# Designing a minibinder against a Flavobacteriales HxlR-type protein

The site on this HTH hxlR-type domain-containing protein from Flavobacteriales mixes aromatic and aliphatic side chains with lysines and aspartates. A binder must cover the greasy parts without stranding a charge away from water or a partner. All structures and outcomes here come from a prediction model, and none was measured experimentally.

Target sequence: MNIKTGFIIKLVSNQDLKMKKQSYCPVNQSLDVIGDKWTLLIIRDIMFHGKRHFNEFLTSEEKIAKNILSDRLKKLVNTVILVKVPDESHKQKNKYILDYSGIDLIPIMIELYLWAGWTNKTSESDFNLVLEMKNSKFRFQEQLKKTLTLEIKEAFKNNDDLFKKTMKKISPGIKTIAEITKGI

Starting binder: MSIDEEFKEIVMEIFDNAHRKVSPKLANRMRKFLKELREAYEKEKDEDIKEYIEMLENLMIILGIKENE

Computed backbone of the complex, before any changes:
């Protein structure tokens, strides 16, 4: 059995347990992070449409509102799916790139394309992408992973403060509900 | 090699592994580094060293690497 070494998002804090009741089902917990329409569309735009800057995300056909985009980007940075990187060419602009846990979403995004793009009306460019994924899914996955991994590695190589701040956000998940309950 | 460089190299090697398994060699490198960081912290009580200890401990927990193997 192969074990993934991807970053683990902190699933529940002690404060979160006190303030809300929620399912610990991994599907439900995933939806707390990626379960709204806009989050996966932002990730799609980074993975497949080359978008990195706030104003580029606003150009998507789904026409996300500025306040929603701002909230979602903040959430994605806080949950270690994205990293906000200063753009060397523009002092006041930041670019958003996928962190390693965001790169781990590639198989999910590909399966969404295959599931919906095969059975629904789709554009010629999206259908060509679906065909490429279908014909060479593993190779497509690995090439995309390699490209996005190089991008985040270069960002961390060039900015020690960013690297350290990002690594500090990574923590072990809470082990079990039973262990949490006994400690209370 | 500096503490910063050693930690970065370990993290980059973890991220480069397609199989997500940490080799015994890398696991032992992490254990040795953790020991060295703890010894340095006992000598100097440098908060930057403490932060590296905490980050490395978290990575080892996430990866299922026990300190005493």
């Amino acid at each position: 059995m192969n074990i993934k070494t991807g970053f683990i998002i902190k699933l529940v804090s002690n404060q979160d347990l006190k303030m809300k009741k929620q399912s610990y089902c991994p599907v439900n917990q995933s939806l707390d992070v990626i379960g709204d329409k806009w989050t996966l569309l932002i990730i799609r735009d980074i993975m497949f449409h080359g978008k990195r800057h706030f104003n580029e995300f606003l150009t998507s056909e789904e026409k996300i509102a500025k306040n929603i985009l701002s909230d979602r980007l903040k959430k994605l940075v806080n949950t270690v799916i994205l990293v906000k990187v200063p753009d060397e060419s523009h002092k006041q602009k930041n670019k958003y790139i996928l962190d390693y846990s965001g790169i781990d979403l590639i198989p999910i995004m590909i399966e969404l394309y295959l599931w919906a793009g095969w059975t629904n009306k789709t554009s010629e460019s999206d259908f060509n992408l679906v065909l490429e994924m279908k014909n060479s899914k593993f190779r497509f996955q690995e090439q995309l992973k390699k490209t996005l991994t190089l991008e985040i590695k270069e960002a961390f190589k060039n900015n020690d403060d960013l690297f350290k701040k990002t690594m500090k956000k990574i923590s072990p998940g809470i082990k079990t509900i039973a262990e949490i309950t006994k400690g209370i | 090699m500096s503490i910063d460089e050693e930690f970065k190299e370990i993290v980059m090697e973890i991220f480069d592994n397609a199989h997500r398994k940490v080799s015994p060699k890398l696991a032992n490198r992490m254990r040795k580094f953790l020991k060295e960081l703890r010894e340095a912290y006992e000598k100097e009580k440098d908060e930057d060293i403490k932060e590296y200890i905490e980050m490395l401990e978290n990575l080892m927990i996430i990866l299922g690497i026990k300190e005493n193997e």

The 69-residue binder initially engages through its first and third helices. Each variant is built on, and compared with, the best design so far, called the template.

## F7Q/I62R

F7Q/I62R scores below the template. Binder F7 lies against target F163 and M167, and binder I62 against target P172, but the variant has no reliable pose. Polar groups may suit these nonpolar contacts poorly, though neither substitution is tested alone.

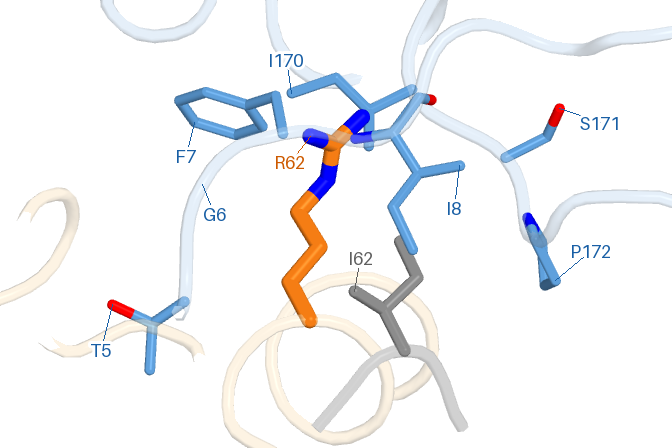
I62R overlaid on the earlier pose near target I170, S171 and P172, with the old side chain gray, the new one orange and target residues blue. In every panel, a dashed line is a polar contact in that particular model; the description keeps to bonds found in a majority of the models.

## I14L/R20K

I14L/R20K ranks about level with the template, which stays. Neither position holds a steady target contact before or after. The pose moves and binder Y52 meets target K164, without evident benefit.

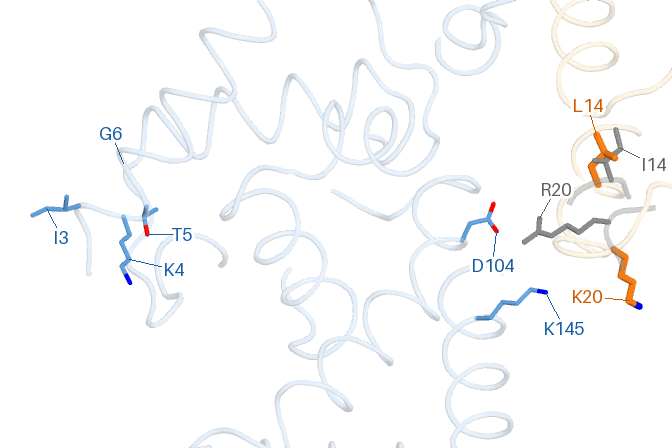
I14L and R20K, with target K4, D104 and K145.

## F7Y/D16E

F7Y/D16E underperforms in silico and is dropped. Binder F7 gains a hydroxyl beside target F163 and M167, while binder D16, salt-bridged to target K153, gains a carbon. The model cannot place the variant confidently, so contacts do not show which change costs.

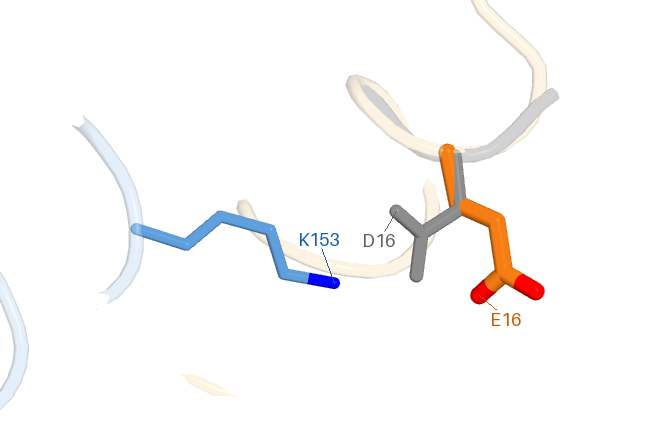
D16E overlaid on the earlier pose, with target K153.

## L59Y

L59Y is less likely to bind, by the model. The binder's leucine rests on target M167, whereas the tyrosine variant finds no dependable pose. A rigid ring with a polar tip probably fits this aliphatic contact badly.

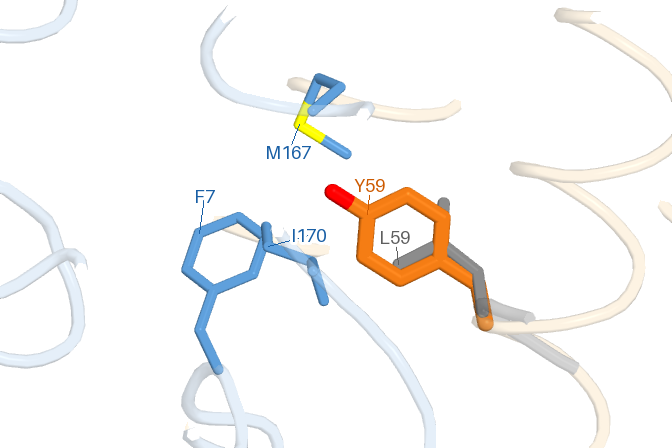
L59Y overlaid on the earlier pose, with target F7, M167 and I170.

## M12F

M12F ranks better and becomes the template. Binder M12 touches target F156 and F163; in a shifted pose, the phenylalanine lies against K153, F156 and K157. Its flat ring plausibly suits both the aromatic neighbor and the lysines' hydrocarbon stems. Binder Y52 also reaches target K164.

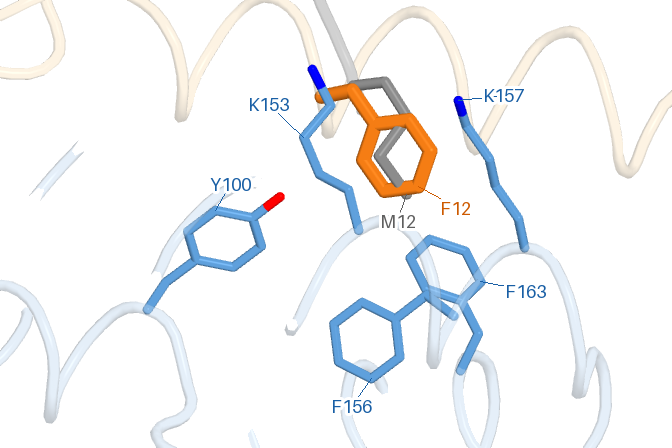
M12F, with target K153, F156, K157 and F163.

## D16E/I62T

D16E/I62T outperforms the template in silico, and both substitutions carry forward. Binder E16 keeps the salt bridge to target K153, adds packing on Y100 and T149, and hydrogen-bonds through its backbone to K145. Binder position 62 gives up target L11, I170 and S171, retaining only P172. As the pose shifts, binder F15 meets target I170 and binder E51 meets target K164.

The glutamate's reach may account for the gain, but it is not isolated. Its success in this pair does cast suspicion on F7Y for the earlier loss.

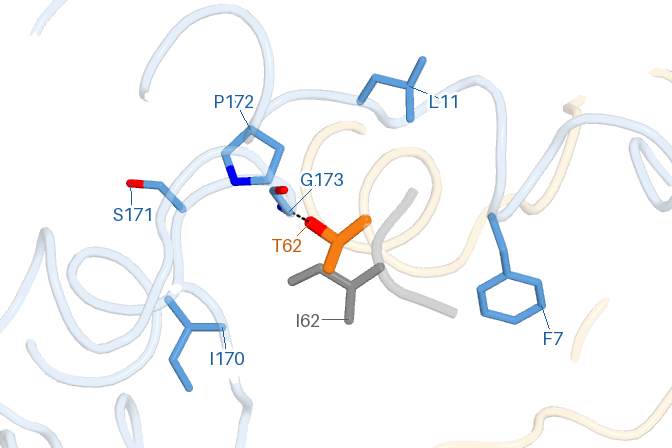
I62T, with target L11, I170, S171 and P172.

## F15R/I61V

F15R/I61V is predicted to stabilize the complex and becomes the template. Binder F15 contacts target Y100 and I170. The arginine keeps Y100 while adding a salt bridge to D99 and a hydrogen bond to S101, so its stem and charged tip both find partners. Binder V61 reaches target I177, where I61 had no steady contact.

The pose moves, costing the binder R20's salt bridge to target D104 and F12's contact with target Y100, among other changes. Either substitution could be responsible for the net gain.

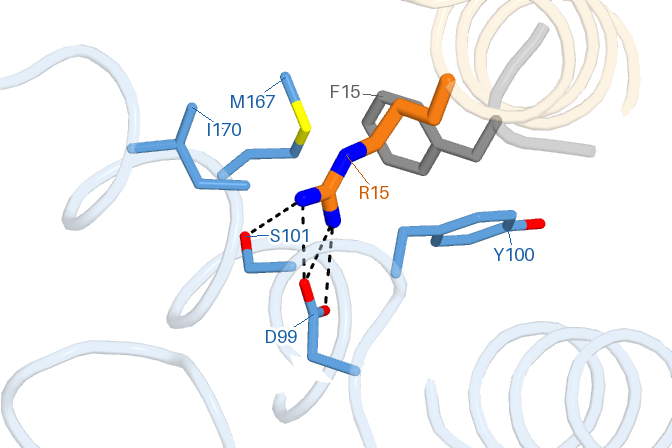
F15R, with target D99, Y100, S101 and I170.

## F12W

F12W scores far below the template. The binder's tryptophan retains target K153 and K157 and adds Y100, but loses F156. The larger ring probably cannot sit where phenylalanine does. A new salt bridge from binder D48 to target K164 does not compensate.

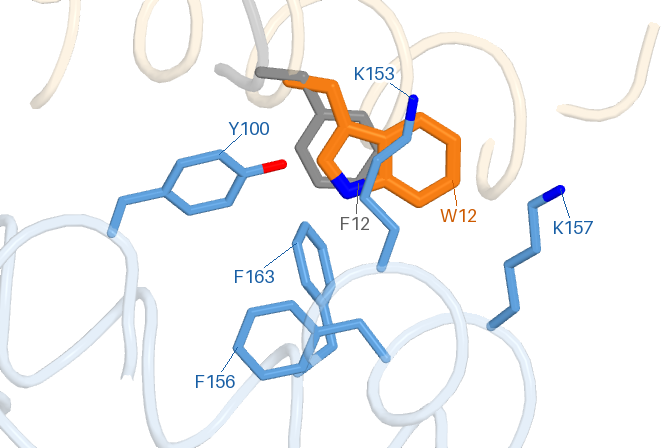
F12W, with target Y100, K153, F156 and K157.

## K8I/D48W

K8I/D48W ranks far worse and is discarded. Binder K8 hydrogen-bonds to the backbone of target F156, pairs with D160 and lies along F163, while binder D48 only grazes target K164. The variant has no trustworthy pose. Isoleucine cannot make lysine's polar bonds, a likely cost, although the bulky tryptophan may contribute.

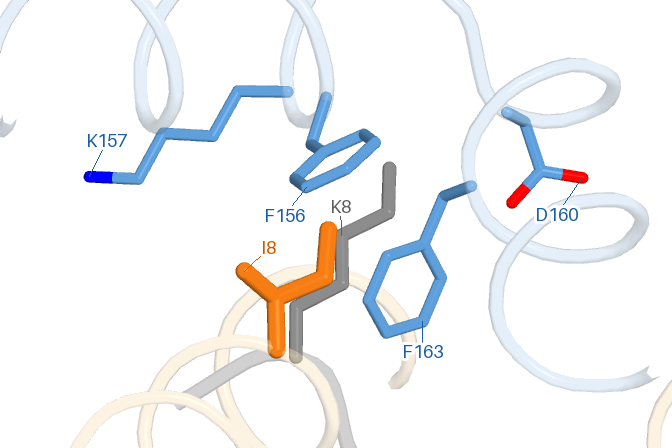
K8I, with target F156, K157, D160 and F163.

## F12A/V61D

F12A/V61D is predicted to destabilize the complex greatly. In a shifted pose, binder A12 keeps only target K153, losing F156 and K157, and binder D61 loses valine's contact with target I177. Both substitutions remove nonpolar packing, and their costs cannot be separated. The template stays.

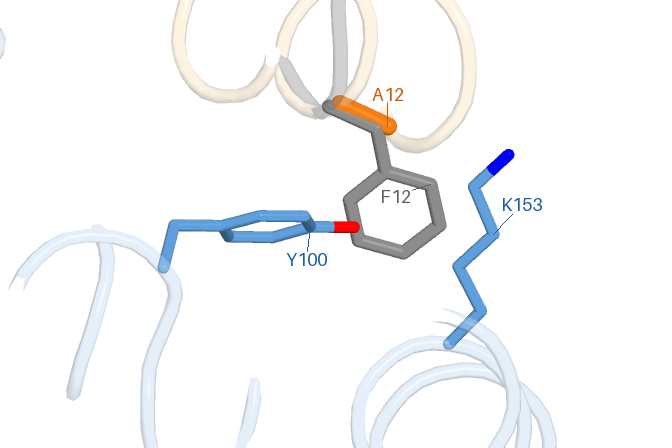
F12A, with target Y100 and K153 and the old binder overlaid on the new pose.

## V22T/E67Q

V22T/E67Q scores on a par with the template and is not kept. Both positions lie in binder loops without steady target contacts. T22 just brushes target G6, and Q67 gains no partner.

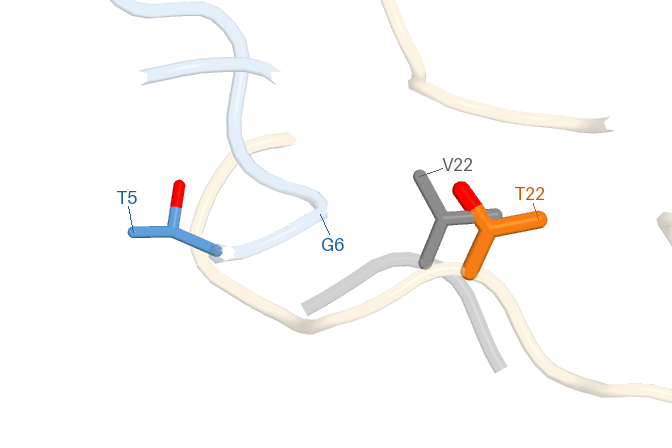
V22T, with target T5 and G6.

## K43R

K43R leaves the ranking essentially unchanged, so the template stands. This position on the binder's second helix keeps its charge and stays off the interface. The pose shifts, bringing binder R15 against target I170.

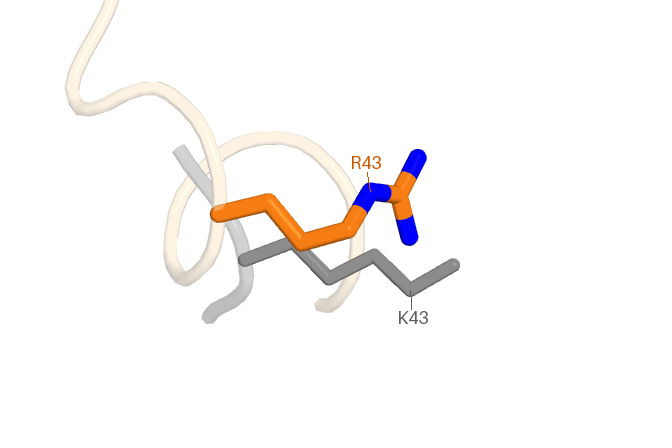
K43R, with no target residue close enough to draw.

## N58G/E69Q

N58G/E69Q is about as likely to bind, by the model, and is not adopted. Binder N58 only skims target I174 and K175, so glycine has little contact to lose, though the pose moves. Binder position 69 has no steady partner in either form.

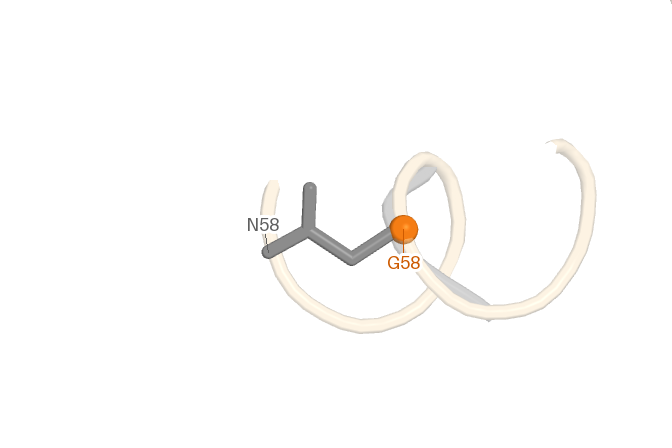
N58G, with the old binder overlaid on the new pose and no target residue close enough to draw.

## D4L/T62I

D4L/T62I scores far above the template and replaces it. Binder D4 sits near the like charge of target D160; leucine removes that presumed repulsion and packs against D160, F163 and K164. Binder T62 touches only target I174, whereas the restored isoleucine covers I174, I177 and A178, a different surface from the one it met originally.

In the shifted pose, binder K8 adds a hydrogen bond to the backbone of target K157, and binder F12 adds target Y100 and F163. Binder E51 and Y52 let go of target K164. Both substitutions make chemical sense, and neither can be credited alone.

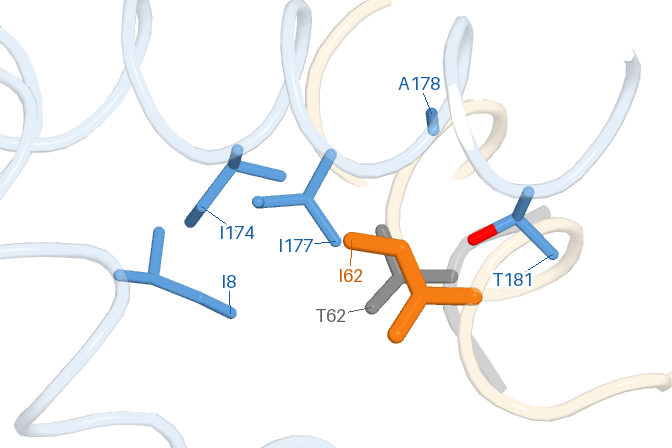
T62I, with target I174, I177 and A178 and the old binder overlaid on the new pose.

## M55T/N58D

M55T/N58D performs much like the template in silico and is set aside. Binder M55 packs against target M167, S171 and I174, which threonine hardly reaches. Binder D58 keeps target K175 and A178 but loses I174. Elsewhere, binder F7 gains target M167 and binder K8 loses its bond to target K157. The contacts do not clearly explain why the thinner packing is tolerated.

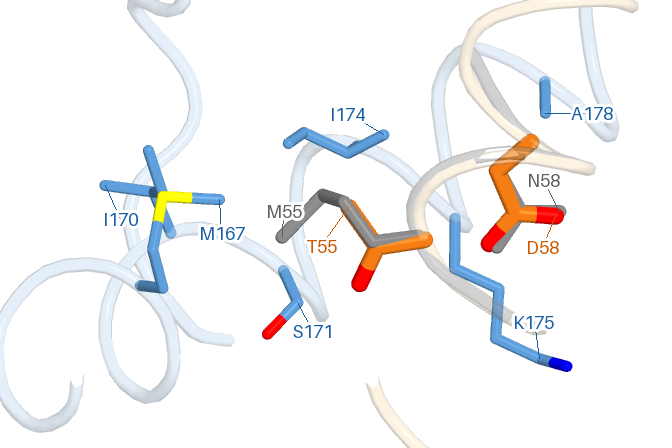
M55T and N58D, with target M167, S171, I174, K175 and A178.

## F7Y/L59Y

F7Y/L59Y ranks worse than the template. Binder Y7 still lies on target F163, but Y59 trades leucine's packing on target I174 for a glancing touch of M167. The pose shifts, and binder K8, M55 and N58 lose contacts with target K157, I174 and K175, respectively. A new salt bridge from binder R20 to target E142 does not offset the loss. The result agrees with L59Y alone, leaving F7Y's share uncertain.

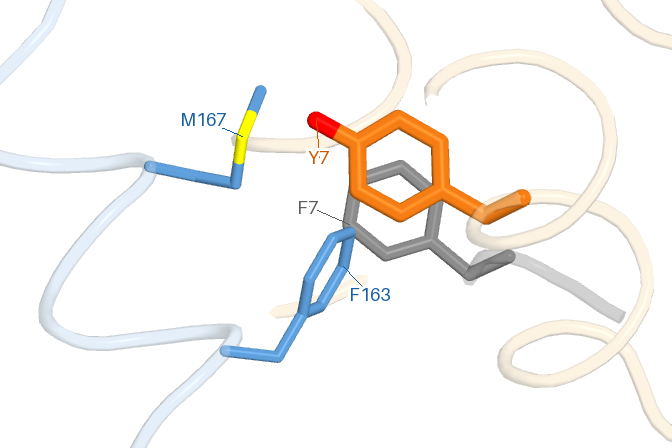
F7Y, with target F163 and M167.

## The resulting design

The best design is the D4L/T62I variant, which ranks far better than the start and has a confidently predicted interface. Its net substitutions are D4L/M12F/F15R/D16E/I61V, with position 62 back to isoleucine.

Final binder: MSILEEFKEIVFEIRENAHRKVSPKLANRMRKFLKELREAYEKEKDEDIKEYIEMLENLMVILGIKENE

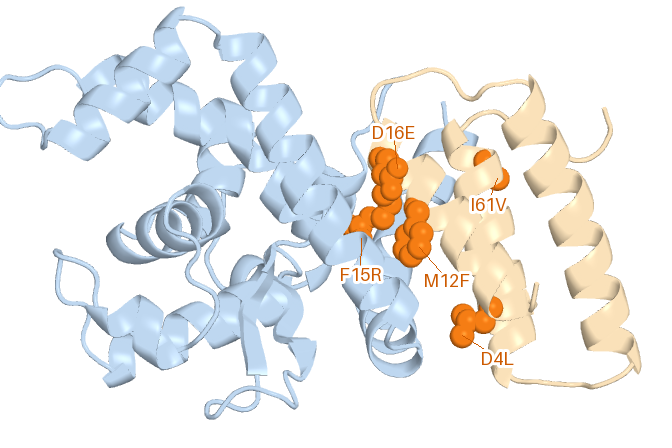
The final complex, with the target pale blue, the binder pale orange and side chains that differ from the start as orange spheres.

## What the predictions favor

On the binder's first helix, the predictions favor nonpolar L4, F7 and V11 around target F163, and phenylalanine at position 12 against target F156 and its neighboring lysines. Position 12 has the clearest evidence: phenylalanine outranks both methionine and tryptophan in single substitutions. Long charged side chains complete this face, with binder K8 pairing with target D160, R15 with D99 and E16 with K153.

On the third helix, they favor aliphatic L59, V61 and I62 against the target stretch from I174 to K182. Binder positions 55 and 58 appear more tolerant, and the substitutions tried in loops or the second helix make little difference.

The predictions argue against tryptophan at binder position 12 and tyrosine at 59. On weaker evidence from paired substitutions, they also disfavor an acid at 4 or 61, a polar group at 7, alanine at 12, arginine at 62, tryptophan at 48 and loss of the lysine at 8.